Student: How does a binder grip a surface that mixes greasy side chains with acidic ones and exposed loop backbone? That is the problem at this site on Lipase 1 from Erwiniaceae, where a nanobody is the binder.

Target: MKPLHAQYLFCCATLSLLSPLPAMAWSDLTVFGDSLSDGGNVGRFTYDGATHPLYDEIVAQSLGDNLRPSSQGGSNYAEGGAVAVPAINPLFNTQDQLDSYLAARGGRADSDGLYIHWIGGNDLAAAALAPPRCPADSG

Starting nanobody: DVQLVESGGGLVQPGGSLRLSCAASESTLGKYRMAWYRQGPGEQRELVAVINPEDYTGYADSVKGRFTISRDNAKNMVYLLMSNLRPEDTAVYYCNRVGYGPWGQGTQVTVSS

Tutor: Nonpolar groups favor burial, while polar groups need partners to replace the water they give up. The structures and outcomes here are all predictions, so experiments could tell a different story. Numbering runs sequentially along each chain, without an antibody scheme.

At the start, the binder's L47, V50, N52 and Y56 gather around the target loop carrying P90, L91 and F92. Binder R33 reaches the target's acids E79 and D96, while binder G99 and W103 hydrogen-bond to target S70 and S71, respectively.

Student: What happens with V50W, in CDR2?

Tutor: It brings a large predicted loss. Valine sits against the target's L91 and F92, but with tryptophan no reliable complex emerges. The site is nonpolar, yet probably too tight for an indole ring. We keep valine.

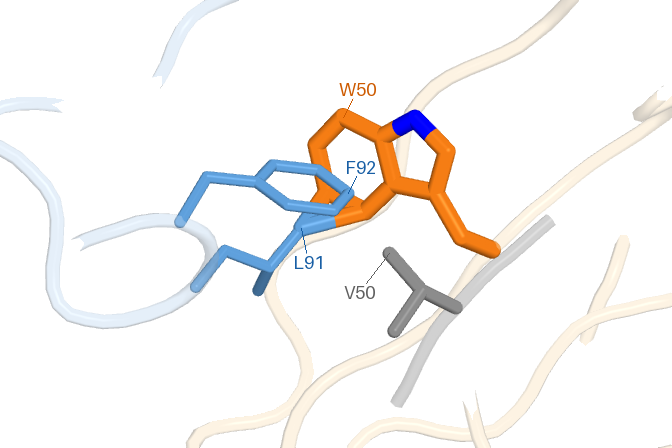
V50W beside target L91 and F92, with the old side chain gray, the new one orange and target residues blue. Throughout, dashed lines are the polar contacts of just the one model drawn; the text goes by what most predictions agree on, which may be fewer bonds.

Student: And R33W, in CDR1?

Tutor: That ranks far lower. Arginine forms salt bridges with target E79 and D96 and hydrogen-bonds to the backbone of L91. Tryptophan has no charge to offer those acids, which may be why no dependable pose is found. Arginine stays.

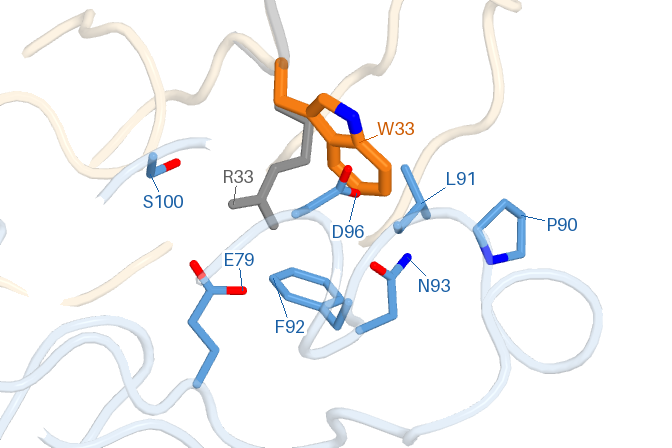
R33W laid onto the earlier design's pose, near target E79, L91, F92 and D96.

Student: What does V98L do in CDR3?

Tutor: Predicted binding is stronger. Valine only grazes the target's E79 and S100, whereas leucine rests against E79 and F92. Its extra carbon and more distant branch point seem to give it the necessary reach. This becomes the best design so far, and the next step builds on it.

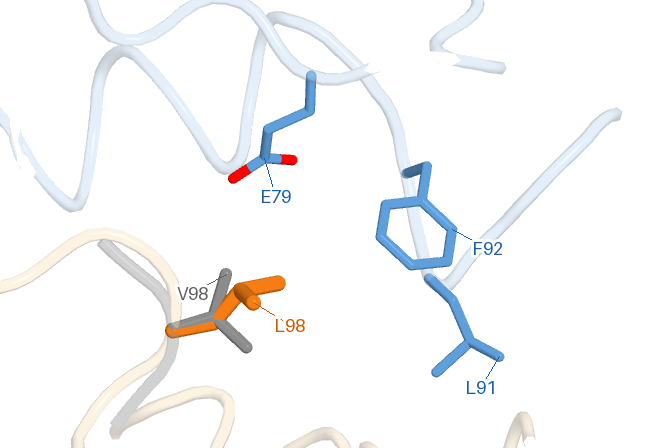
V98L with target E79, L91 and F92.

Student: How does Y56T fare, in CDR2?

Tutor: The predicted loss is large. Tyrosine lies against target P90 and L91, and the threonine variant has no trustworthy placement on the target. A short side chain with a hydroxyl close to the backbone may suit that greasy surface poorly, though this step cannot separate size from polarity. Tyrosine is retained.

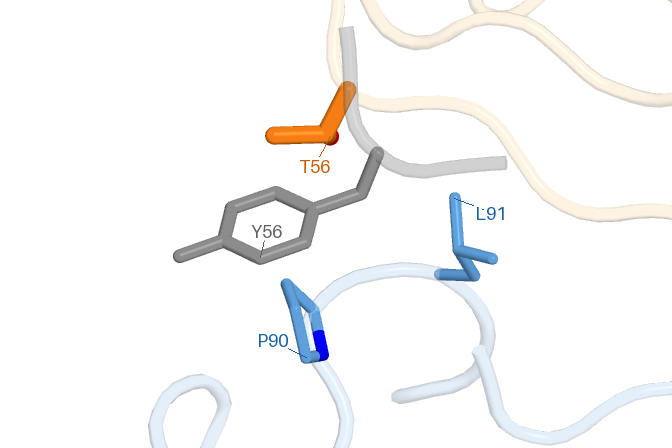
Y56T next to target P90 and L91.

Student: What about G99D, in CDR3?

Tutor: It ranks lower. Glycine's backbone hydrogen-bonds to target S70 and S71, while aspartate merely brushes both. The carboxylate may be hard to accommodate there, particularly with the target's acidic E79 in the neighborhood. We stay with glycine.

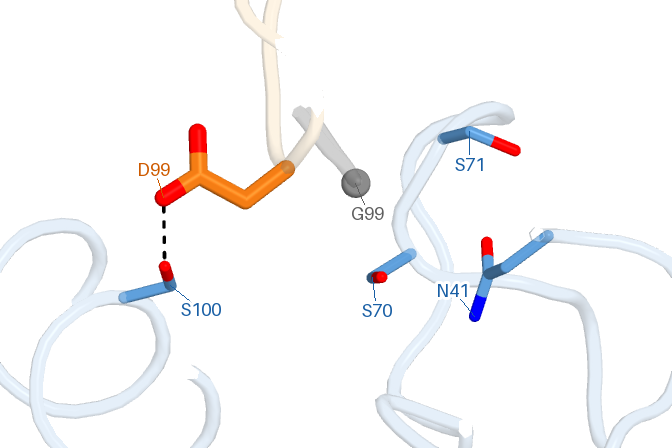
G99D among target N41, S70, S71 and S100.

Student: Does L98I make a difference?

Tutor: Yes, predicted binding is weaker. Leucine's packing on target E79 and F92 gives way to glancing contact with E79 and S100, just as with the original valine. Isoleucine and valine both branch next to the backbone, which suggests that shape matters more than carbon count. Leucine remains.

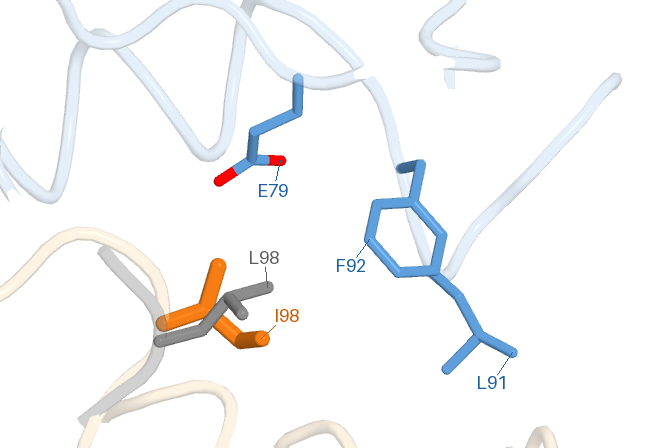
L98I with target E79, L91 and F92.

Student: Where does G101A, in CDR3, leave us?

Tutor: With a predicted gain. Glycine makes a backbone-to-backbone hydrogen bond with target S70, and alanine instead nestles against Q72. The methyl group adds a little surface and may also restrain the loop, although the contacts cannot say which matters. The best design so far now carries V98L and G101A.

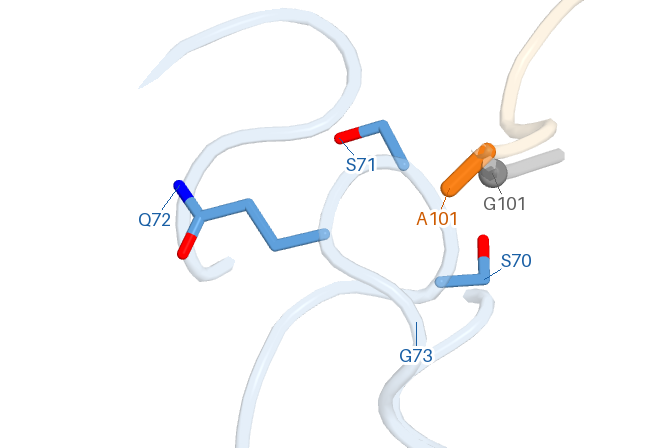
G101A beside target S70, S71, Q72 and G73.

Student: What is the result for Y56V?

Tutor: The ranking is essentially unchanged. Valine covers target P90 and L91 as tyrosine does, so the ring appears dispensable. Valine is also about the size of threonine, with a methyl in place of the hydroxyl, which points to polarity as the likelier trouble with Y56T. With no gain, tyrosine stays.

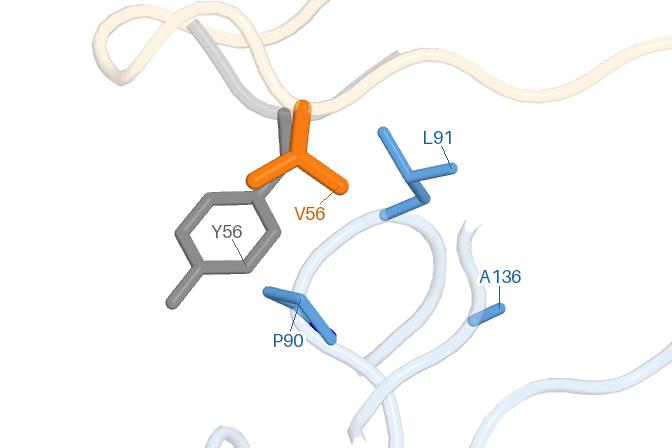
Y56V with target P90, L91 and A136.

Student: And G58M, in CDR2?

Tutor: That is a predicted loss. Glycine hardly meets target L91, while methionine presses against both L91 and F92, so the contacts alone do not explain the result. Crowding or backbone strain could outweigh the added packing. The mutation is dropped.

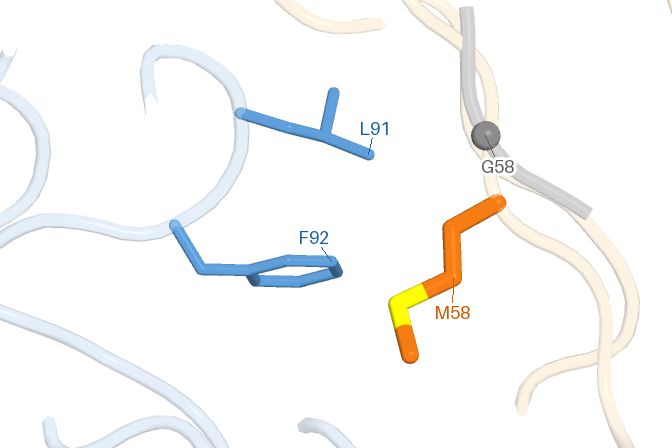
G58M near target L91 and F92.

Student: How does R33L come out?

Tutor: Predicted binding is much weaker. In the best design so far, arginine pairs with target E79, hydrogen-bonds to the L91 backbone and lies against D96. Leucine can supply neither the charge nor the hydrogen bond, and it yields no convincing pose. Since it is much smaller than tryptophan, bulk alone is unlikely to explain both losses. We keep arginine.

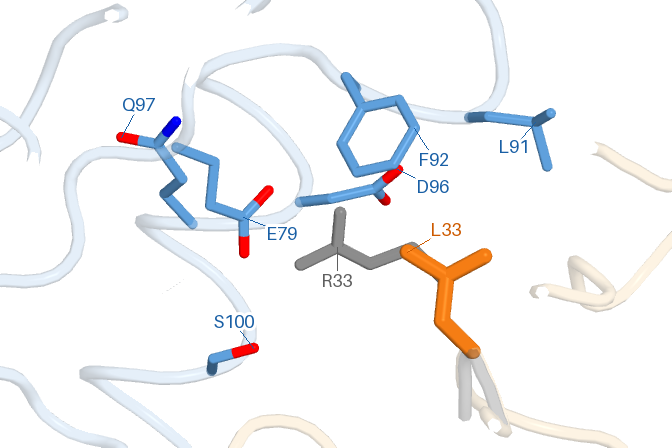
R33L superimposed on the earlier design's pose, near target E79, L91, F92 and D96.

Student: What follows from L98M?

Tutor: It ranks about level. Leucine's contact at this stage is with target F92, whereas methionine leans on E79, and binder A101 loses its contact with target Q72. Like leucine, methionine has no branch next to the backbone, which may be why it is tolerated. Leucine is carried forward.

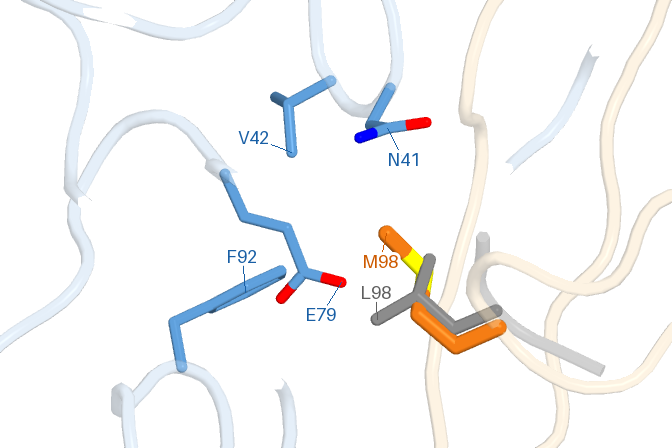
L98M among target N41, V42, E79 and F92.

Student: What does R33Y give?

Tutor: A large predicted loss. Arginine's links to target E79, L91 and D96 give way to a complex too uncertain to interpret. Tyrosine can donate a hydrogen bond but cannot form the salt bridge. Taken with tryptophan and leucine, this suggests that the site wants a positive charge, so arginine stays.

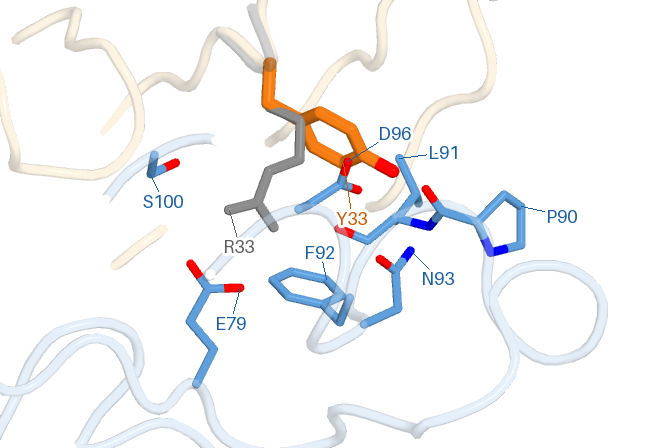
R33Y overlaid on the earlier design's pose, near target E79, L91, F92 and D96.

Student: And Y56I?

Tutor: Predicted binding holds roughly steady. Isoleucine takes over tyrosine's packing on target P90 and L91. It agrees with valine in suggesting that nonpolar cover is enough here, whether aromatic or aliphatic. The best design so far keeps its tyrosine.

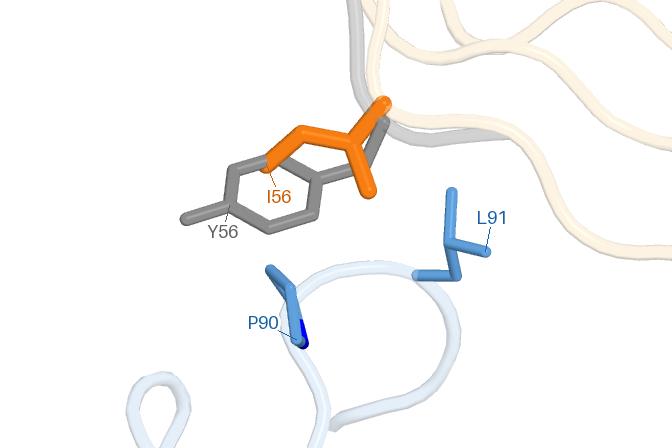
Y56I next to target P90 and L91.

Student: What happens with Y100M, in the binder's CDR3?

Tutor: It ranks higher. Tyrosine only skims target S70 and S71, while methionine settles on the target's helical residues S100, A103 and A104. Their small side chains plausibly leave a shallow surface that a flexible, nonpolar chain can follow. Binder A101 loses its contact with target Q72, but the mutation still joins the best design so far.

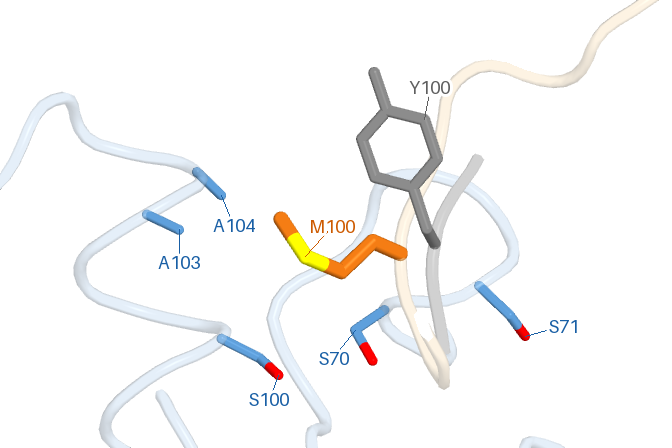
Binder Y100M with target S70, S71, S100, A103 and A104.

Student: How does M100F compare?

Tutor: There is no clear predicted change. Phenylalanine keeps methionine's contact with target S100 but gives up A103 and A104, while binder A101 regains target Q72. These shifts may balance. Both residues lack tyrosine's hydroxyl and both reach the helix, so a nonpolar side chain seems to suit this position. Methionine remains.

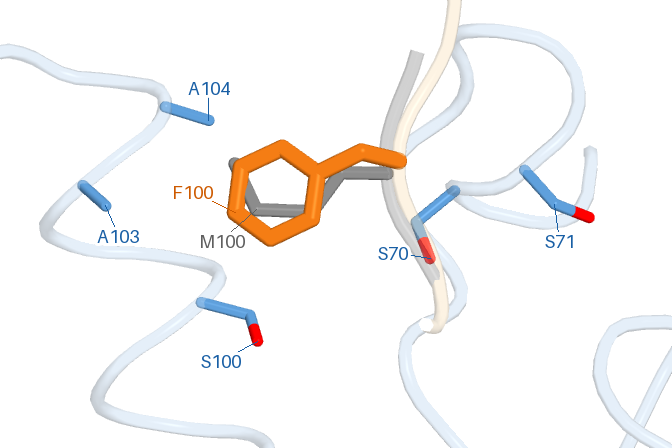
Binder M100F with target S70, S71, S100, A103 and A104.

Student: What about G99S?

Tutor: Predicted binding is stronger. Serine preserves glycine's backbone hydrogen bonds to target S70 and S71, packs against N41 and E79, and adds a hydrogen bond to E79. Binder A101 also gains a backbone bond with target S70. A small neutral hydroxyl can donate to the glutamate, whereas aspartate would tend to repel it, which could explain their opposite outcomes. Serine is adopted.

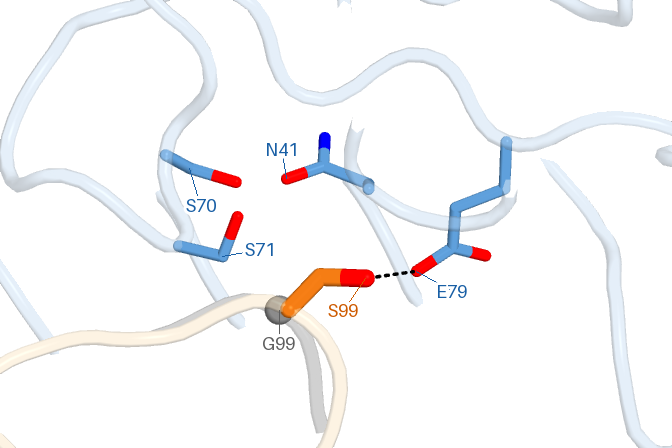
G99S among target N41, S70, S71 and E79.

Student: Which design is best overall?

Tutor: The one combining V98L, G99S, Y100M and G101A, all in CDR3. It ranks far higher than the start, and its interface is predicted with confidence.

Final nanobody: DVQLVESGGGLVQPGGSLRLSCAASESTLGKYRMAWYRQGPGEQRELVAVINPEDYTGYADSVKGRFTISRDNAKNMVYLLMSNLRPEDTAVYYCNRLSMAPWGQGTQVTVSS

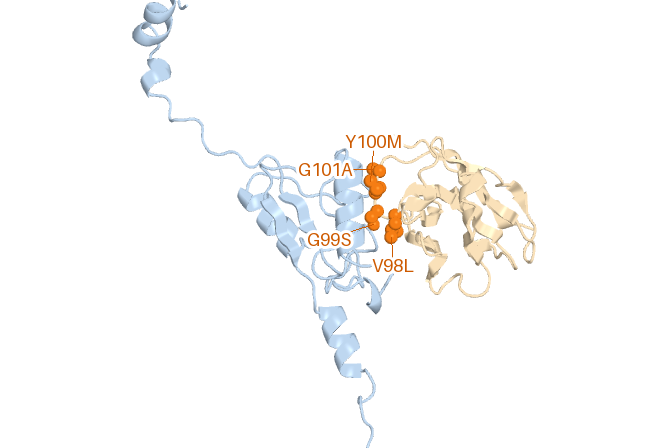
The whole final complex, with the target pale blue, the binder pale orange and side chains that differ from the start as orange spheres.

Student: So what does this target want from a binder?

Tutor: The predictions favor arginine at binder position 33, pairing with target E79 and bonding to the L91 backbone. Around the target's P90, L91 and F92, they favor close nonpolar packing: a compact valine at binder 50, tyrosine, valine or isoleucine at 56, and leucine or methionine at 98, with glycine left at 58.

In the rest of CDR3, they favor serine at 99 to link target E79 with the S70 and S71 loop, methionine or phenylalanine at 100 against the target helix, and alanine at 101. Binder Y32, L47, N52 and W103 also touch the target, but no step tests their importance.

The changes to avoid, by these predictions, are uncharged replacements at 33, a bulky ring at 50, threonine at 56, methionine at 58, branching next to the backbone at 98 and an acid at 99. Added contact appears to help only when its shape and polarity suit the surface it meets.